Student: The target is a YbaK/aminoacyl-tRNA synthetase-associated domain-containing protein from the unclassified Microgenomates group.

Target sequence: MEGKPPSARELDKKGILYKLVSHLNSAHTAEEAAREIGLRLGQIVKSLLVEGHRHPPILVLVPGDKKIHFGKLGKILGDKSVFLCSPERTLEVTGYPVGIVTPFGLKTQLPIIIEEIVLEKDEVAVSSGTWGFEIVLSVNELKKATEAKIALFTK

Starting nanobody: DVQLVESGGGLVQPGGSLRLSCAYSGSGISDAIFDWYRQAPGKERELVAGISRNRVIGADSTNYADSVKGRFTISRDSAKNTVYLQMNSLKPEDTAVYYCNAVRWDDDEVHEYWGQGTQVTVSS

Predicted structure:
Amino acid sequence: MEGKPPSARELDKKGILYKLVSHLNSAHTAEEAAREIGLRLGQIVKSLLVEGHRHPPILVLVPGDKKIHFGKLGKILGDKSVFLCSPERTLEVTGYPVGIVTPFGLKTQLPIIIEEIVLEKDEVAVSSGTWGFEIVLSVNELKKATEAKIALFTK
Amino acid sequence: DVQLVESGGGLVQPGGSLRLSCAYSGSGISDAIFDWYRQAPGKERELVAGISRNRVIGADSTNYADSVKGRFTISRDSAKNTVYLQMNSLKPEDTAVYYCNAVRWDDDEVHEYWGQGTQVTVSS
């Protein structure tokens, strides 16, 4: 199969409406990606792997202009010690290196939580799992595709 | 100020049962994480059992040390503002001081509280 990332093929199978948007391979940050595809930073949605000392890994989707508040996330998950996974752990669990993690085509089925503020947008971009491409879709399609729970855990 | 008061410890024969109670003086017992720890003489304090609300799944989540799994049950009674540790099939190895620990969030700050401990002695 040429030219289409595994993430996009999953979305096709699910009947999800999206656009696959190219940008320069040198755009490695959310700020650079936003600039290249013409979106605001808050419309770039980062996919981050989080776990706790007792809570198994979960994927959290956060806007590019916010940071995880680990205290709030700990309360939500019921774990005193919640942290961002290392790059090595992220690759092992998700199948994607840091920088291109996406909720689609994951190596391991993971629970997904979307930051509540993301849902205030009309349209957002997530990584495709392939450098140089973003998946742009409505927040309604993102909710549909991920079946994620919603919570407030950023600062 | 939040306080934790343990009770229910004592002397019991191997194979017996005890129920420990941890009275919580704070509000929002479901908004806190409760753990039972124990410390035997000359040993490090260790986690025994924990209960917390996992708001993603909308249910309480419990966890247990391997050494007590199947024998101990942690529970929470919101009406009595109390957390329990039901200890069945007790062994001499369970002899320790048992401590209740609570962690709660106040705005964006995390607060941790400890009880004074209650002695459990399992002796033939």
């Amino acid at each position: 199969m040429e030219g289409k990332p595994p993430s996009a093929r999953e979305l096709d199978k699910k009947g999800i409406l999206y656009k696959l948007v190219s940008h320069l391979n040198s755009a490695h940050t959310a700020e650079e990606a936003a600039r290249e595809i013409g979106l605001r930073l808050g419309q770039i949605v980062k996919s981050l792997l989080v776990e706790g000392h007792r809570h198994p890994p979960i994927l959290v989707l956060v806007p590019g202009d916010k940071k995880i508040h680990f205290g709030k996330l700990g309360k939500i998950l019921g774990d005193k010690s919640v942290f961002l996974c290392s790059p090595e752990r992220t690759l092992e669990v998700t199948g994607y290196p840091v920088g291109i993690v996406t909720p689609f085509g994951l190596k391991t089925q993971l629970p997904i939580i979307i930051e509540e503020i993301v849902l205030e947008k009309d349209e957002v971009a997530v990584s495709s799992g392939t450098w140089g491409f973003e998946i742009v879709l409505s927040v309604n399609e993102l909710k549909k595709a991920t079946e994620a729970k919603i919570a407030l855990f950023t600062k | 100020d939040v306080q934790l008061v343990e009770s229910g410890g004592g002397l019991v024969q191997p194979g017996g049962s005890l129920r420990l109670s941890c009275a919580y003086s704070g509000s929002g017992i479901s908004d806190a994480i409760f753990d039972w720890y124990r410390q035997a003489p000359g040993k490090e304090r260790e986690l025994v059992a924990g209960i917390s609300r996992n708001r993603v799944i909308g249910a309480d989540s419990t966890n247990y040390a391997d050494s007590v799994k199947g024998r101990f049950t942690i529970s929470r009674d919101s009406a009595k503002n109390t957390v329990y540790l039901q200890m069945n099939s007790l062994k001499p190895e369970d002899t320790a001081v048992y401590y209740c620990n609570a962690v709660r969030w106040d705005d964006d700050e995390v607060h941790e509280y400890w009880g004074q401990g209650t002695q459990v002695t399992v002796s033939s």

Tutor: Every structure and outcome here is a computed prediction, unconfirmed by experiment.

Student: I only have budget for mutants predicted to improve binding. Does D108G+E112K, numbered sequentially along the chain, qualify?

Tutor: It doesn't; predicted binding goes down. In the starting design, our reference, CDR3's Asp108 rests against target His69, and its Glu112 lies at the edge of target Lys80. The mutant cannot be placed reliably on the target, so its contacts are unknown. A lysine at 112 might repel Lys80, and glycine might loosen the loop, but their effects can't be separated.

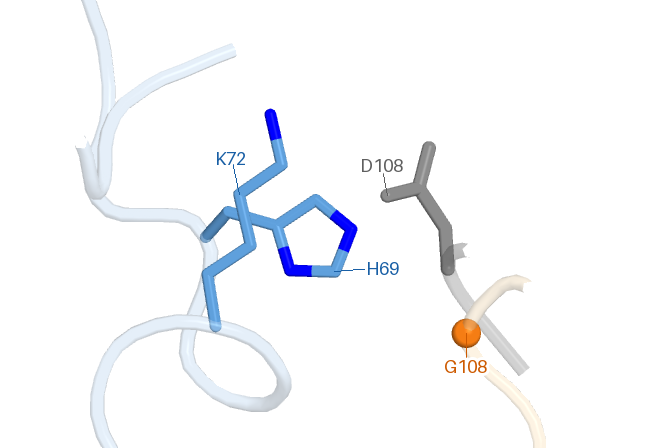
D108G is shown near target His69 and Lys72, with the old side chain gray, the new residue orange and the target's residues blue. Dashes in these pictures mark polar contacts in a single prediction; the text goes by what most predictions agree on, which may be fewer bonds.

Student: Is D35E+D108S+E112I worse at binding than the reference?

Tutor: Yes, it is predicted to be worse. Asp35 in CDR1 normally forms salt bridges with target Arg54 and Lys80. Glutamate keeps that charge but reaches farther, while the other mutations remove acids from CDR3. Either change could spoil the fit to this basic patch, though no dependable binding mode emerges to show how.

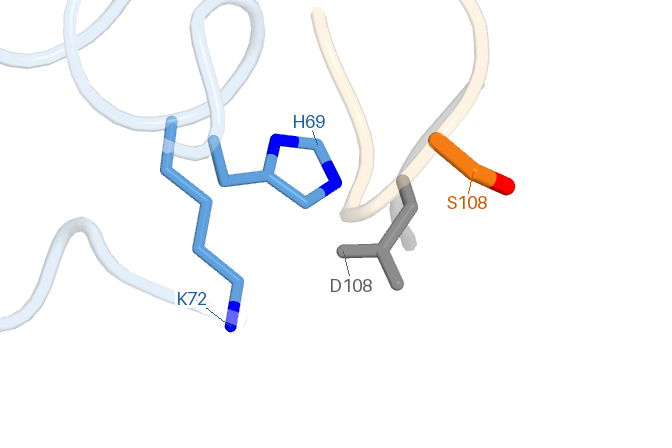
D108S is shown with target His69 and Lys72.

Student: How would S52N+R55S change the interaction with the target?

Tutor: It would be expected to weaken it. In CDR2, Ser52 hydrogen-bonds to the backbone of target Gly78, and Arg55 lies against target Ile76, sharing a backbone hydrogen bond. The mutant's placement is uncertain. Serine at 55 removes a positive charge near target Lys75, which sounds helpful, but it offers less packing surface, and asparagine may be too large beside Gly78.

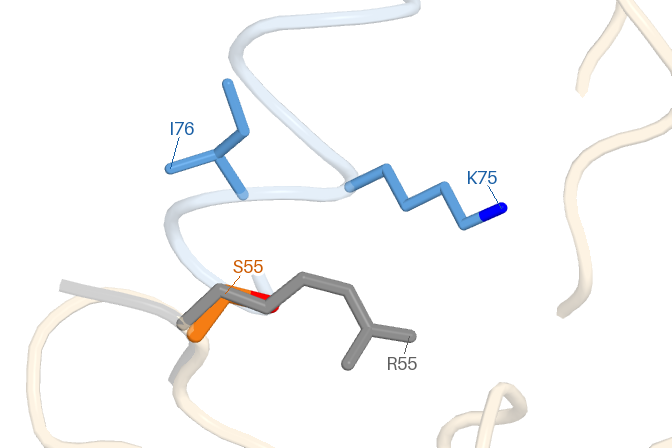
R55S is shown with target Lys75 and Ile76.

Student: Does D35Y+R55Y+N101F earn a place in my budget?

Tutor: It doesn't; computed binding falls, and no convincing complex forms. Binder Asp35 and Asn101 both engage target Lys80, through a salt bridge and a hydrogen bond respectively. Aromatic rings there plausibly deprive the lysine of its partners and crowd it. This tells us little about R55Y by itself.

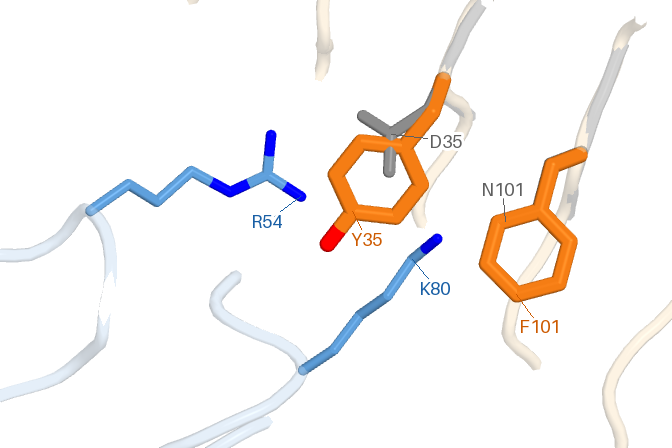
D35Y+N101F is laid onto the earlier design's pose beside target Arg54 and Lys80.

Student: Is V103G a poorer binder than the reference?

Tutor: No, it is predicted to be better. Val103 in CDR3 presses against target Lys80, whereas glycine hardly reaches it, and binder Val110 and Glu112 now close against that lysine instead. Removing the valine seems to make room for the rest of the loop to gather around Lys80. This mutant becomes the reference.

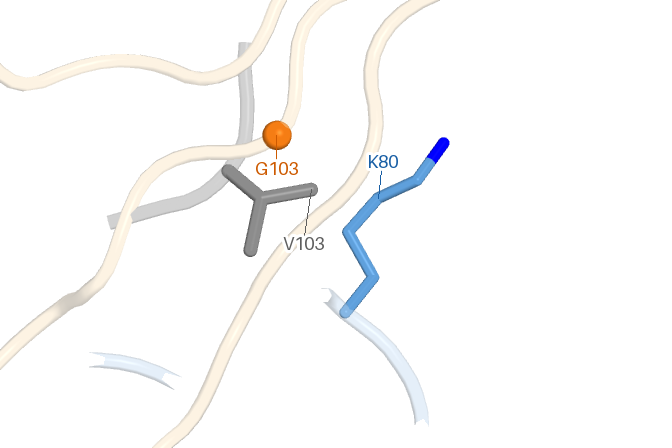
V103G is shown with target Lys80.

Student: What would I33D+N54L do to the interaction?

Tutor: It would weaken it, by prediction. Binder Ile33 lies across target Gly78, Asp79 and Lys80. Aspartate gains a salt bridge to target Arg54 and a hydrogen bond to the Lys80 backbone, but sits near the like charge of Asp79. At binder position 54, leucine trades a hydrogen bond to target His55 for packing against it and Arg54.

CDR2 also shifts: Ser52 loses its bond to target Gly78, and Arg55's backbone bond moves from target Ile76 to Leu77. The new contacts apparently don't repay those disturbances.

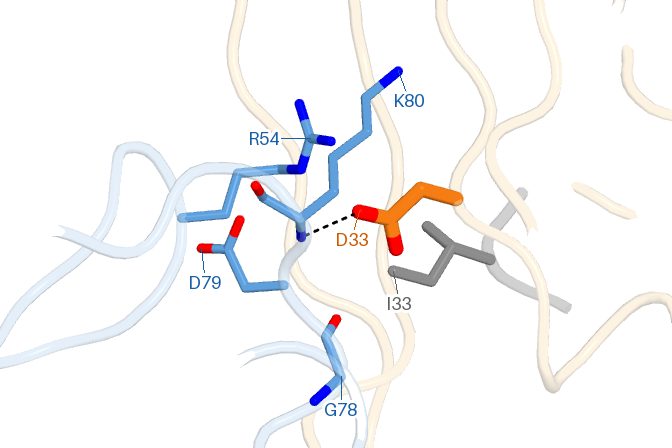
I33D is shown with target Arg54, Gly78, Asp79 and Lys80.

Student: Does W105T qualify as an improvement?

Tutor: It doesn't; predicted binding is about flat. Trp105 in CDR3 covers target Gly74, Lys75 and Asp79 and hydrogen-bonds to the Gly71 backbone. Threonine keeps a bond there and adds one to the Lys75 backbone, while binder Asp31 and Asp106 form salt bridges with Lys75. These polar gains may offset losing the ring. The reference keeps Trp105.

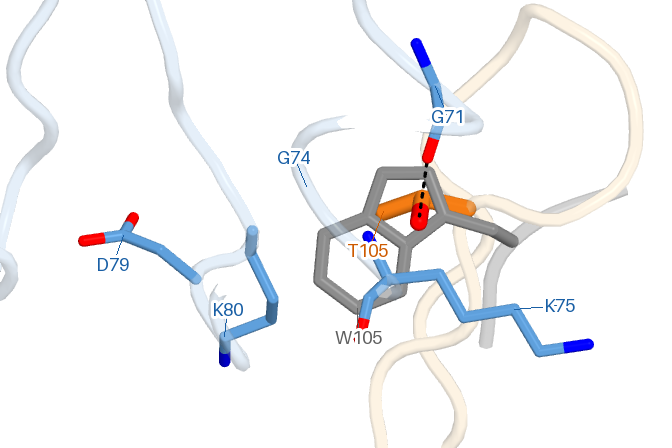
W105T is shown with target Gly71, Gly74, Lys75, Asp79 and Lys80, with the old binder laid onto the new pose.

Student: Is F34D+V110D worse than the reference?

Tutor: Yes, its predicted binding is far worse, with no trustworthy placement. Binder Phe34 only grazes target Arg54, while binder Val110 leans on target Lys80. Acids near those bases might look attractive, but much of a lysine is hydrocarbon, and aspartate at 110 may suit that part poorly. Losing Phe34 could also affect the nanobody's fold; this pair cannot settle the cause.

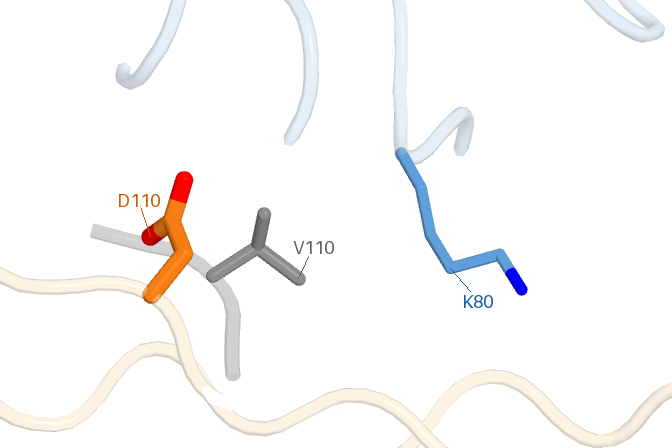
V110D is laid onto the earlier design's pose beside target Lys80.

Student: How would D35L alone change the interaction?

Tutor: It would be expected to weaken it greatly. Leucine is roughly the shape of binder Asp35 but cannot make its salt bridges to target Arg54 and Lys80, and the mutant finds no well-defined position on the target. As a single mutation, this is good evidence that the carboxylate matters.

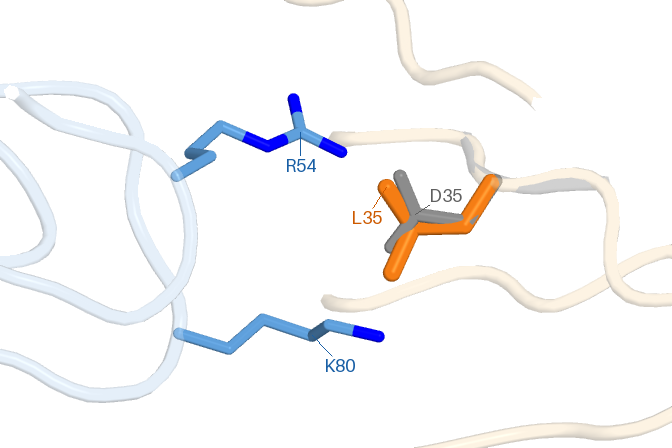
D35L is laid onto the earlier design's pose beside target Arg54 and Lys80.

Student: Would R53Y+V56I qualify for my budget?

Tutor: It qualifies; predicted binding goes up. Val56 in CDR2 touches target Ile113 and Lys149. Isoleucine keeps both and also reaches target Ile76 and Leu77, plausibly filling this largely hydrophobic patch better. Binder residue 53 only skims the target as either arginine or tyrosine, though dropping a positive charge near target Lys75 could help.

Binder Arg55 also gains a hydrogen bond to the Lys75 backbone, and Trp105 meets target Gly78. Both mutations join V103G in the reference.

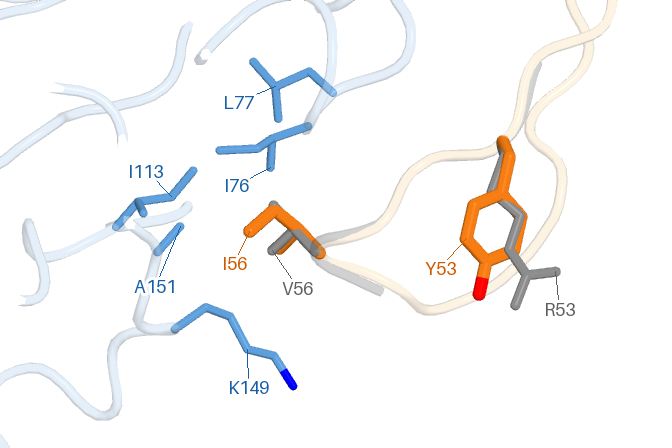
R53Y+V56I is shown with target Ile76, Leu77, Ile113, Lys149 and Ala151.

Student: Does F34D+W105Y+E112D bind worse than this reference?

Tutor: No, it is predicted to be about equivalent, so the reference stays. Binder Tyr105 gives up tryptophan's broad coverage and concentrates on target Lys75, touching it and bonding to its backbone. Binder Asp112 preserves the salt bridge that Glu112 makes with target Lys80, and residue 34 remains marginal to target Arg54. Since F34D is tolerated here, V110D looks the likelier cause of the earlier drop, although the backgrounds differ.

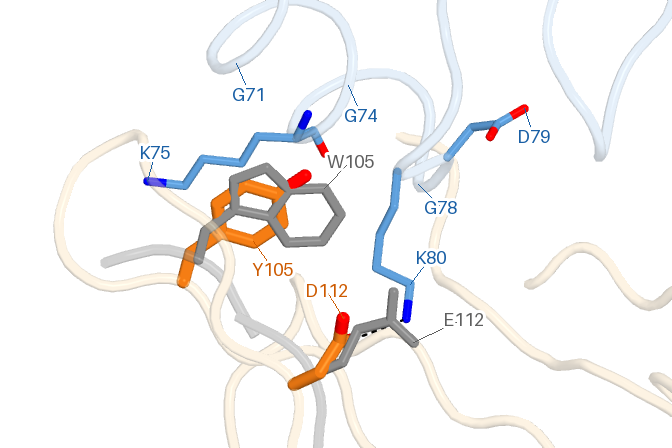
W105Y+E112D is shown with target Gly71, Gly74, Lys75, Gly78, Asp79 and Lys80.

Student: How would N54D+R55Y+V110L change the interaction?

Tutor: It would be expected to strengthen it greatly. Binder Tyr55 keeps the backbone pairing with target Ile76. It lacks arginine's bond to the target's Lys75 backbone, but extends to the strand carrying Lys149 and Ile150, lying against both and hydrogen-bonding to the Ile150 backbone.

Binder Asp54 bonds to target His55, where asparagine touches target Leu77. Binder Ile56 trades target Ile76 and Lys149 for Pro111, and Leu110 keeps valine's contact with target Lys80. Tyrosine's bridge from helix to strand is an appealing explanation, but no mutant isolates it, and it doesn't rescue D35Y+R55Y+N101F. All three mutations enter the reference.

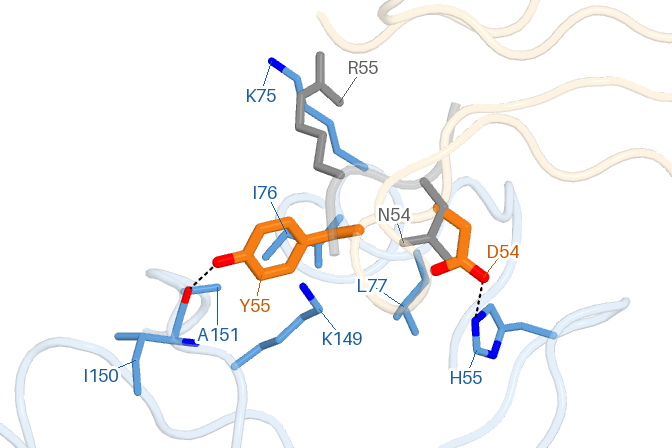
N54D+R55Y is shown with target His55, Lys75, Ile76, Leu77, Lys149, Ile150 and Ala151.

Student: Is the reversion I56V an improvement worth paying for?

Tutor: It isn't; computed binding is about level. Valine loses isoleucine's contact with target Leu77 but retains Pro111 and Ile113. Either branched hydrophobic residue seems adequate in this background, and the reference keeps Ile56.

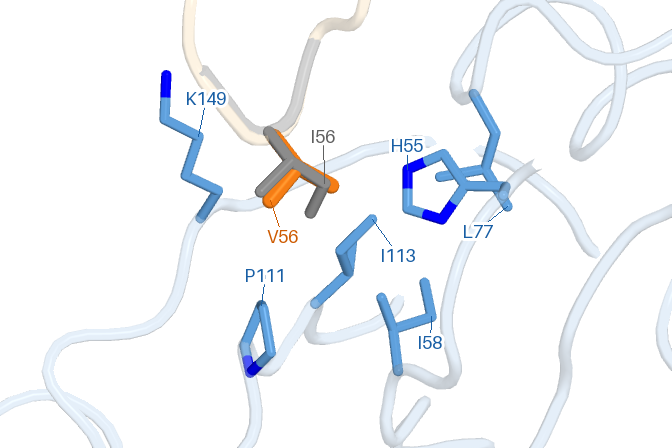
I56V is shown with target His55, Ile58, Leu77, Pro111, Ile113 and Lys149.

Student: Is D108S+L110Y worse at binding than the reference?

Tutor: Yes, it is modelled as worse. Binder Asp108 now sits against target Lys72, whereas serine only brushes target His69 and Gly71. Binder Tyr110 still meets target Lys80, but that lysine loses its salt bridge to binder Asp35, its hydrogen bond to Asn101 and its packing with Glu112. The larger ring may disrupt this arrangement, though losing Asp108 could contribute too.

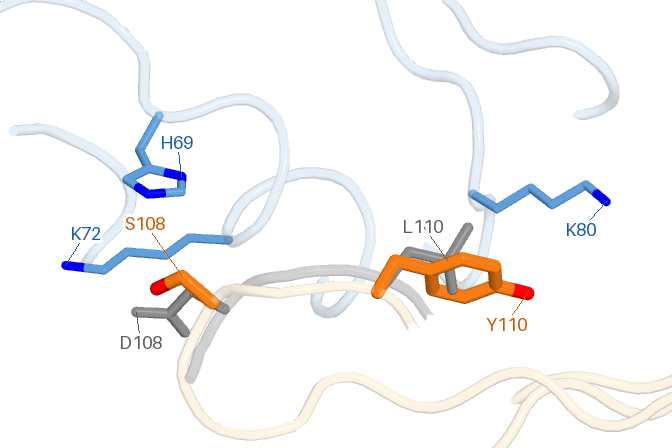
D108S+L110Y is shown with target His69, Lys72 and Lys80.

Student: What would Y55Q+I56Q do to the interaction?

Tutor: The prediction is that it would weaken it. Binder Gln55 keeps the backbone bond to target Ile76 but loses tyrosine's contacts with Lys149 and Ile150. Binder Gln56 stays on target Ile113, exchanging Leu77 and Pro111 for Ile58 and Lys149. Farther away, binder Trp105 switches its hydrogen bond from target Gly71 to Asp79. Flexible, polar amides probably suit the hydrophobic patch less well, and neither is kept.

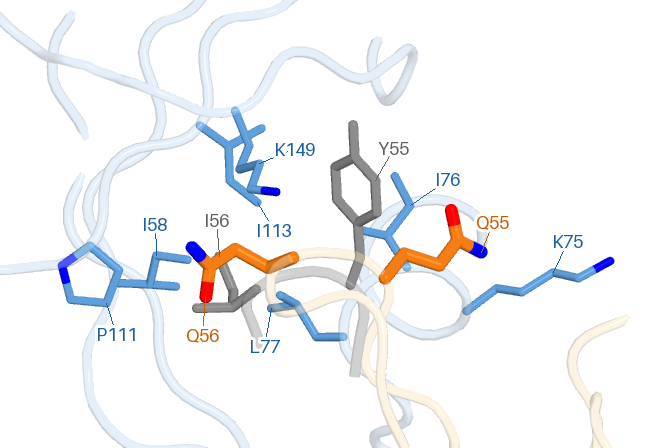
Y55Q+I56Q is shown with target Ile58, Lys75, Ile76, Leu77, Pro111, Ile113 and Lys149.

Student: Which design is best overall?

Tutor: The one carrying R53Y+N54D+R55Y+V56I+V103G+V110L. Its predicted binding is far better than the start's, and its interface is modelled with confidence.

Final sequence: DVQLVESGGGLVQPGGSLRLSCAYSGSGISDAIFDWYRQAPGKERELVAGISYDYIIGADSTNYADSVKGRFTISRDSAKNTVYLQMNSLKPEDTAVYYCNAGRWDDDELHEYWGQGTQVTVSS

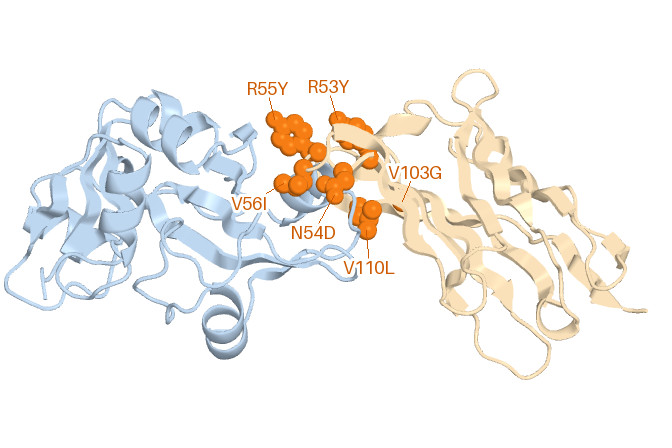
The whole final complex is shown with the target pale blue, the binder pale orange and the side chains that differ from the start as orange spheres.

Student: So what does this target want from a binder?

Tutor: First, the predictions favor a fitted, partly acidic site around target Lys80. Binder Asp35 has the clearest support, bridging both that lysine and target Arg54. Asn101 adds a hydrogen bond and an acid at 112 another salt bridge, while glycine at 103 appears to leave room for valine or leucine at 110.

Second, they favor a CDR2 that holds the end of the target's helix, with Ser52 bonded to target Gly78 and the backbone of residue 55 to target Ile76. The best combination has Asp54 facing target His55, Tyr55 reaching target Ile150, and isoleucine or valine at 56 against target Pro111 and Ile113. Binder position 105 is more permissive: tryptophan, threonine and tyrosine each find a hydrogen bond to the helix backbone.

Above all, the predictions argue against a hydrophobic replacement for Asp35. Less firmly, because these mutations come in combinations, they disfavor aspartate at 33, aspartate or tyrosine at 110, glutamines at 55 and 56, and the loss of Asp108.